Q: The target is a WGR domain-containing protein from Eubacteriales.

Target sequence: MEKRILISKILLFRDKIERWRICINYISNADFVLGYGFDKDKKMWKVYENNERGLKYEEYFKSEEEALEKLYKKVKFCYRTIK

Starting minibinder sequence: HSEKELEEKKEELLSALLKALQDFHRALDEYKENRTPSKRAAIQKVARKIQRLIKEMKKIAGEVQDEEFRSIKSLFRRYLRKARERGYVDIEEQ

This is the structural model for those sequences.
């Protein structure tokens, strides 16, 4: 799936999971974040989730597309579990 | 005026539109976190940039049948409408 299409699909959920910040291609230490970005030290793409107590989940991928696909799945799961 | 040049410009504009949409969401989040006049102005600046890029895209292709462009436009309209309802911006949708 093309990168632009994946990002567009992810952003479609932004107003459906308004408690959460969706961080596209950057790393944030804010609470309630679902995001991805490039980790310069590991030279890999990170997908991560912060809750009210900080980093809860992180997973690393060799390609940006893989990271975006994982973020999309996490965002969809978050939407399903809110209500 | 070649078909190749037109397609290259279309790709450039689509990439710029998606980048600007990402900037818009980030600006909205930053304003929600700390409501300052400068952050409010940043939202409006990015929203106006998106409106200009949509206008440029329409000039190149007329009524664009591109699914990606329609999706990005629709997404922007939804977010702008939400931002207006919350009082974050006062920019008209056109």
């Amino acid at each position: 799936m093309e990168k632009r299409i994946l990002i567009s699909k992810i952003l479609l959920f932004r107003d459906k999971i308004e408690r959460w910040r969706i961080c596209i291609n950057y790393i944030s230490n804010a609470d309630f974040v679902l995001g991805y970005g490039f980790d310069k030290d590991k030279k890999m793409w990170k997908v991560y989730e912060n809750n009210e107590r900080g980093l809860k989940y992180e997973e690393y991928f060799k390609s940006e597309e893989e990271a975006l696909e994982k973020l999309y799945k996490k965002v969809k799961f978050c939407y399903r579990t809110i209500k | 005026h070649s078909e190749k040049e037109l397609e290259e410009k279309k790709e450039e504009l689509l990439s710029a539109l998606l980048k600007a949409l990402q900037d818009f969401h980030r600006a909205l989040d930053e304003y929600k976190e700390n409501r300052t006049p400068s952050k409010r102005a940043a939202i409006q600046k990015v929203a106006r940039k998106i409106q200009r890029l949509i206008k440029e895209m329409k000039k190149i292709a007329g009524e664009v049948q591109d699914e990606e462009f329609r999706s990005i436009k629709s997404l922007f309209r939804r977010y702008l409408r939400k931002a207006r309802e919350r009082g974050y911006v006062d920019i008209e949708e056109q």

A: All structures and shifts in binding described here are computed predictions, not laboratory measurements.

Q: What happens with glutamine in place of Arg86, in the binder's third helix?

A: Computed binding stays about level, and the starting design remains the baseline. Arg86 forms a salt bridge with target Glu18, whereas glutamine finds no lasting partner, which suggests that this bridge adds little.

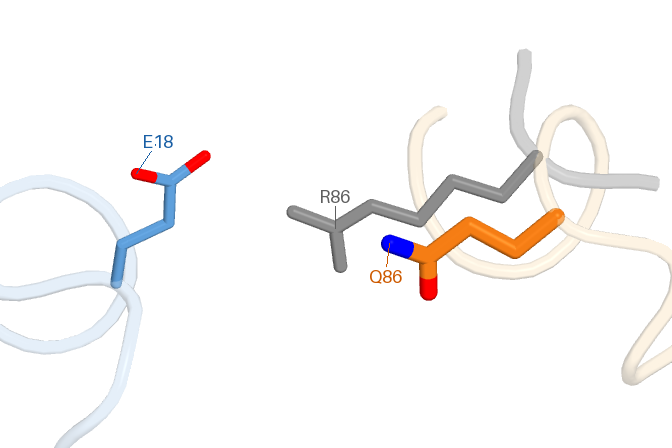
Glutamine (orange) in place of binder Arg86 (gray), with target Glu18 (blue). Here and below, any dashes link polar atoms that lie close in one sampled model; the text follows the consensus of the predictions, so the two can differ.

Q: And glutamate in place of Asp29, in the binder's first helix?

A: The modelled interaction gets weaker. Asp29 makes a salt bridge with target Arg14 and rests against target Arg21. Glutamate keeps the negative charge but reaches one carbon farther, perhaps too far for this spot, though the candidate's position on the target is uncertain.

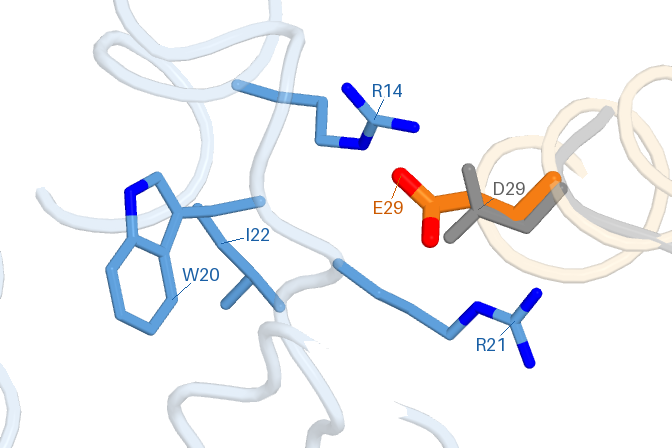
Glutamate in place of Asp29, overlaid on the baseline pose, with target Arg14 and Arg21.

Q: What about aspartate in place of Glu33, a turn along that helix?

A: This is predicted to strengthen binding, and the candidate becomes the baseline. Both acids form a salt bridge with target Arg21, so the contacts alone don't explain the gain. The shorter side chain may give up less freedom of movement when it pairs.

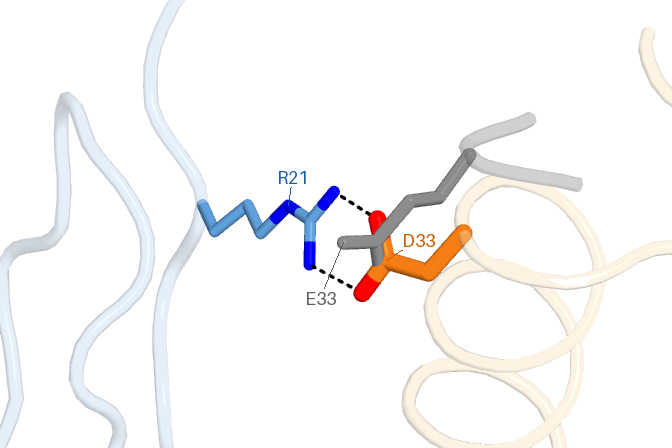
Aspartate in place of Glu33, with target Arg21.

Q: With Asp33 carried forward, how does alanine in place of Glu68 fare in the binder's third helix?

A: Computed binding goes down. Glu68 lies against target Arg4 and forms a salt bridge with it, while the small, uncharged alanine has no consistent contact. Binder Ser15 also loses its hydrogen bond to that arginine, so a looser hold on Arg4 is the likely cause.

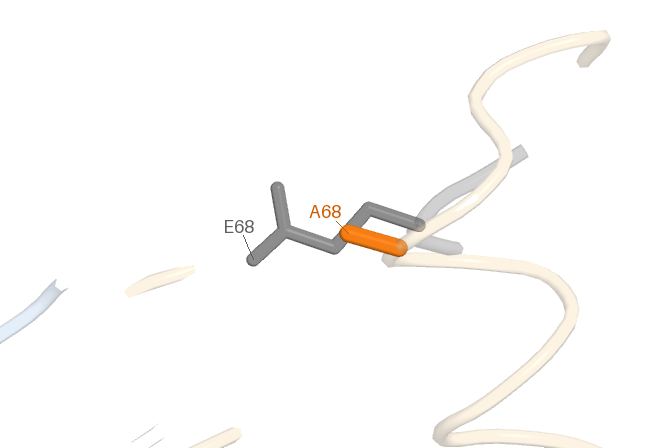
Alanine in place of Glu68, with the baseline binder overlaid on the candidate's pose.

Q: What does phenylalanine in place of Arg26 do in the binder's first helix?

A: It is predicted to diminish binding. Either side chain leans on target Tyr26. Elsewhere, binder Arg78 gains a hydrogen bond to the backbone of target Leu12, and binder Leu18 loses touch with target Ser8. These mixed shifts offer no clear explanation.

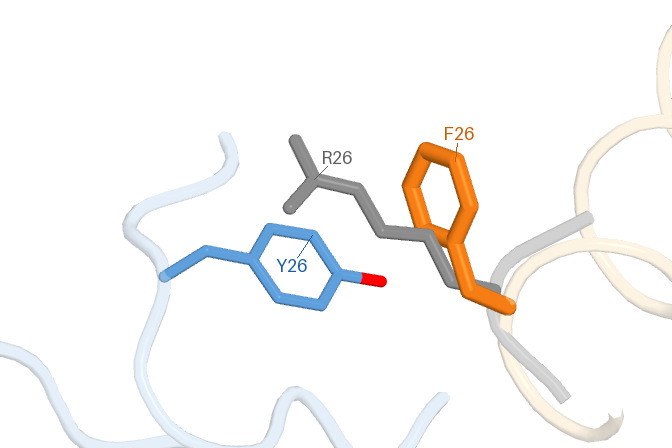
Phenylalanine in place of Arg26, with target Tyr26.

Q: How about serine in place of the binder's Glu68?

A: The modelled interaction weakens. Serine only grazes target Glu2, Arg4 and Ile5, and the salt bridge to Arg4 is gone. So are binder Ser15's hydrogen bond to target Arg4 and binder Leu18's contact with target Ser8. A small polar group apparently cannot replace glutamate's charge and reach.

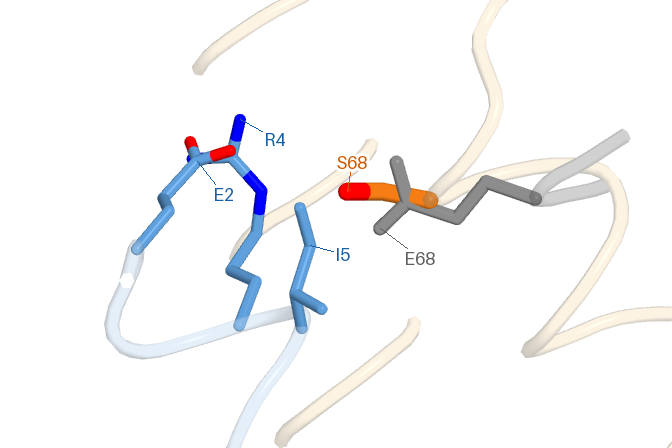
Serine in place of Glu68, with target Glu2, Arg4 and Ile5.

Q: And tryptophan in place of the binder's Asp29?

A: Computed binding drops sharply. The binder cannot be placed reliably, so its new contacts are unknown. Tryptophan removes the charge that pairs with target Arg14, and its large ring may also crowd the space beside target Arg21.

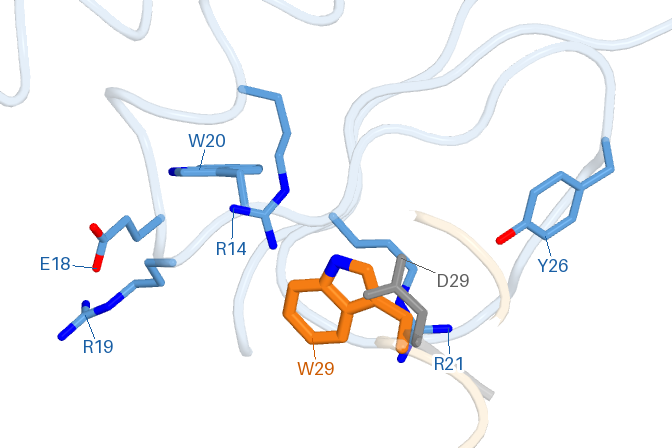
Tryptophan in place of Asp29, with target residues including Arg14, Trp20 and Arg21.

Q: What comes of lysine in place of the binder's Glu68?

A: It is predicted to weaken binding greatly, and no dependable arrangement emerges. Lysine puts a positive charge where an acid pairs with target Arg4. Repulsion would explain why it fares worse than alanine or serine, which merely remove the attraction.

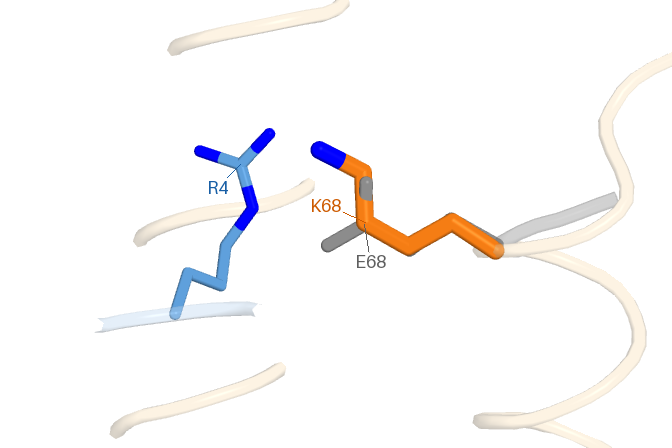
Lysine in place of Glu68, overlaid on the baseline pose, with target Arg4.

Q: What about asparagine in place of the binder's Asp29?

A: The modelled interaction gets much weaker, with the binder's placement in doubt. Asparagine is nearly aspartate's size but neutral, so it cannot form the salt bridge with target Arg14. Alongside glutamate's smaller loss and tryptophan's large one, this suggests that charge matters most here, with length also counting.

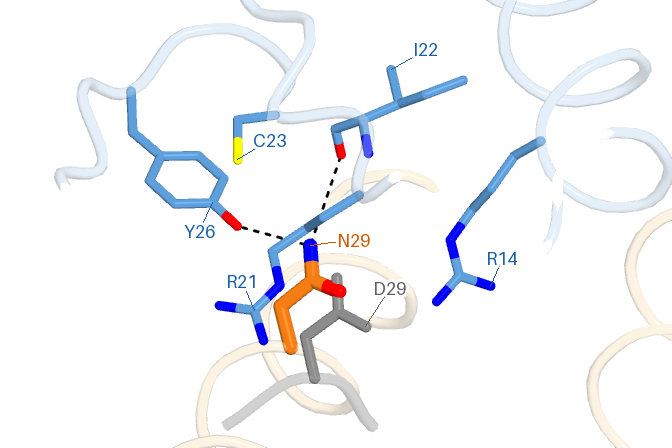
Asparagine in place of Asp29, with target residues including Arg14 and Arg21.

Q: How does glutamate in place of Leu14 fare, in the binder's first helix?

A: Computed binding falls steeply. Leu14 sits against target Arg4, and where glutamate would settle is unresolved. An acid near arginine may look attractive, but it sacrifices a nonpolar surface and could repel binder Glu11 and Glu68, which already gather around that residue.

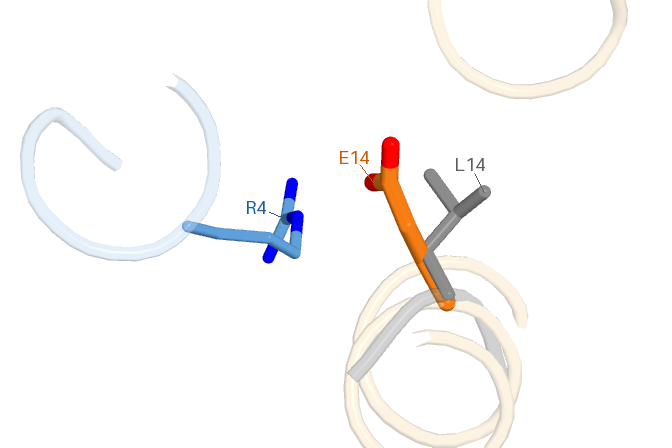
Glutamate in place of Leu14, overlaid on the baseline pose, with target Arg4.

Q: Suppose the binder has histidine in place of Asp29 and, in its third helix, methionine in place of Arg78, lysine in place of Tyr79 and glutamine in place of Lys82?

A: Together these are predicted to diminish binding severely, leaving no trustworthy structure. In the baseline, Asp29 forms a salt bridge with target Arg14, as Arg78 and Lys82 do with target Asp15. Tyr79 lies against target Arg14 and Asp15 and hydrogen-bonds to the backbone of target Leu11. Losing those charge pairs and the ring plausibly hurts, but no single change can be blamed.

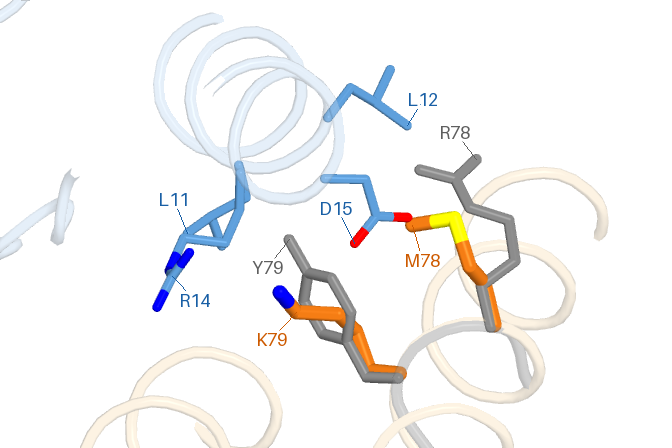
Lysine in place of Tyr79 and methionine in place of Arg78, overlaid on the baseline pose, with target Leu11, Leu12, Arg14 and Asp15.

Q: What does alanine in place of Leu18 do in the binder's first helix?

A: The modelled interaction becomes far weaker. Leu18 nestles against Arg4, Ile7 and Ser8 on the target's helix. The new geometry is uncertain, but alanine's methyl group is probably too small to cover that patch.

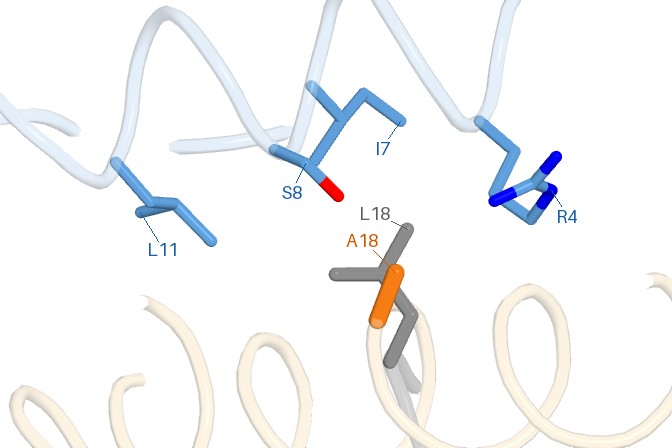
Alanine in place of Leu18, with target Arg4, Ile7, Ser8 and Leu11.

Q: And asparagine in place of the same Leu18?

A: Computed binding goes down a long way, again without a reliable fit. Asparagine is closer to leucine in size, but its polar amide is a poor partner for target Ile7. The position seems to need nonpolar character as well as bulk.

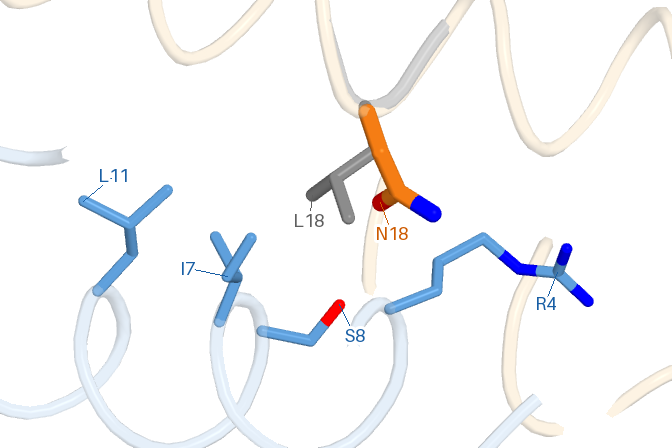
Asparagine in place of Leu18, overlaid on the baseline pose, with target Arg4, Ile7, Ser8 and Leu11.

Q: What happens with phenylalanine in place of His25, in the binder's first helix?

A: This is predicted to boost binding greatly, making it the new baseline. Both rings rest on target Leu11 and Arg14, but the more hydrophobic phenylalanine probably better suits the leucine and the arginine's carbon chain.

Other contacts shift too. Binder Asp29 gains a salt bridge with target Arg21, binder Ser71 meets target Leu12, and binder Glu68 moves its packing from target Arg4 to Ser8. Binder Gln22 leaves target Ile7, and binder Ser15 loses its hydrogen bond to target Arg4, so that bond appears dispensable.

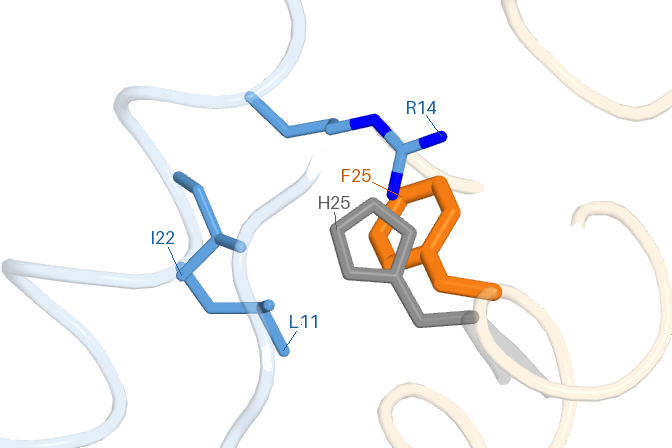
Phenylalanine in place of His25, with target Leu11, Arg14 and Ile22.

Q: With Phe25 and Asp33 kept, what about phenylalanine in place of Leu75, in the binder's third helix?

A: The modelled interaction gets weaker. Leu75 touches target Leu12 and Asp15. Phenylalanine also reaches target Arg14, and binder Arg86 gains a salt bridge with target Glu18. However, binder Phe25 loses target Leu11, binder Asp29 loses its bridge to target Arg21, and binder Glu68 comes off target Ser8. Binder Lys32 also ends up near the like-charged target Arg14. The larger ring may push the rest of the interface out of alignment.

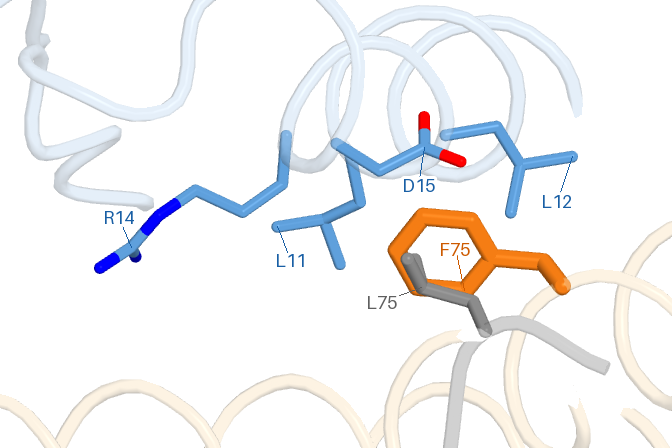
Phenylalanine in place of Leu75, with target Leu11, Leu12, Arg14 and Asp15.

Q: How does the binder fare with aspartate in place of Ser15, valine in place of Leu18 and isoleucine in place of Gln22 in its first helix, plus leucine in place of Ile72 in its third?

A: Computed binding goes up, and all four changes join the baseline. Where Ser15 only brushes target Arg4, aspartate lies against it and forms a salt bridge. Val18 keeps target Arg4 and Ile7 but gives up Ser8. Ile22 contacts target Ile7 and Ile24, where glutamine meets Leu11 and Ile24. Leu72 settles onto target Ser8 and Leu12, which isoleucine scarcely reaches.

Binder Glu68 also gains a hydrogen bond to target Ser8, and binder Leu75 picks up target Leu11, while binder Arg78 loses its packing against target Asp15. The added charge pair and nonpolar contacts may both help, but their contributions cannot be separated.

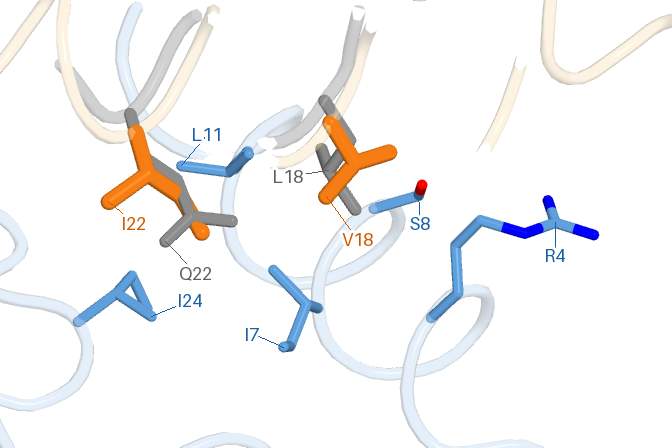
Valine in place of Leu18 and isoleucine in place of Gln22, with target Arg4, Ile7, Ser8, Leu11 and Ile24.

Q: Which design comes out best overall?

A: That last candidate, which carries Asp15, Val18, Ile22, Phe25, Asp33 and Leu72. Its modelled interaction is far stronger than the starting design's, and its interface is predicted with confidence.

Final sequence: HSEKELEEKKEELLDALVKALIDFFRALDEYKDNRTPSKRAAIQKVARKIQRLIKEMKKIAGEVQDEEFRSLKSLFRRYLRKARERGYVDIEEQ

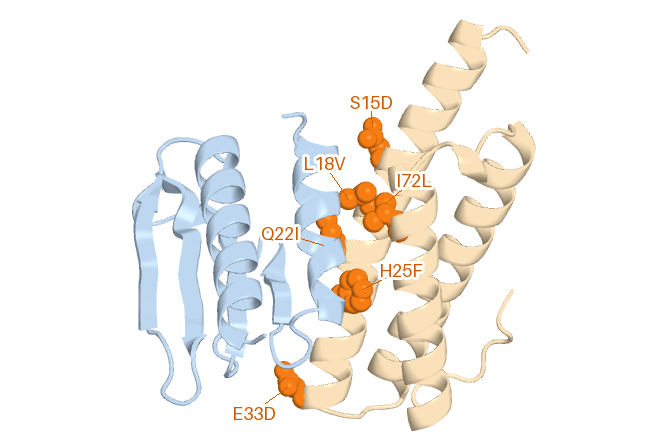
The whole final complex, with the target pale blue, the binder pale orange and side chains that differ from the start as orange spheres.

Q: So what does this target want from a binder?

A: The predictions favor a nonpolar center with acids facing the target's arginines. In the center, they prefer phenylalanine to histidine at binder position 25, against target Leu11 and Arg14. Around it lie binder Leu14, Ile22, Leu72, Leu75 and a branched nonpolar residue at 18, either leucine or, with its accompanying changes, valine.

Among the acids, they favor short aspartates at binder positions 29 and 33 for target Arg14 and Arg21, and glutamate at 68 for target Arg4, which binder Glu11 and Asp15 also engage. Binder Arg78, Tyr79 and Lys82 cover the region around target Asp15 and Glu18, though their individual worth is unresolved.

The predictions disfavor removing the negative charge at binder position 29 or 68, an acid at 14, a tiny or polar residue at 18, and phenylalanine at 26 or 75.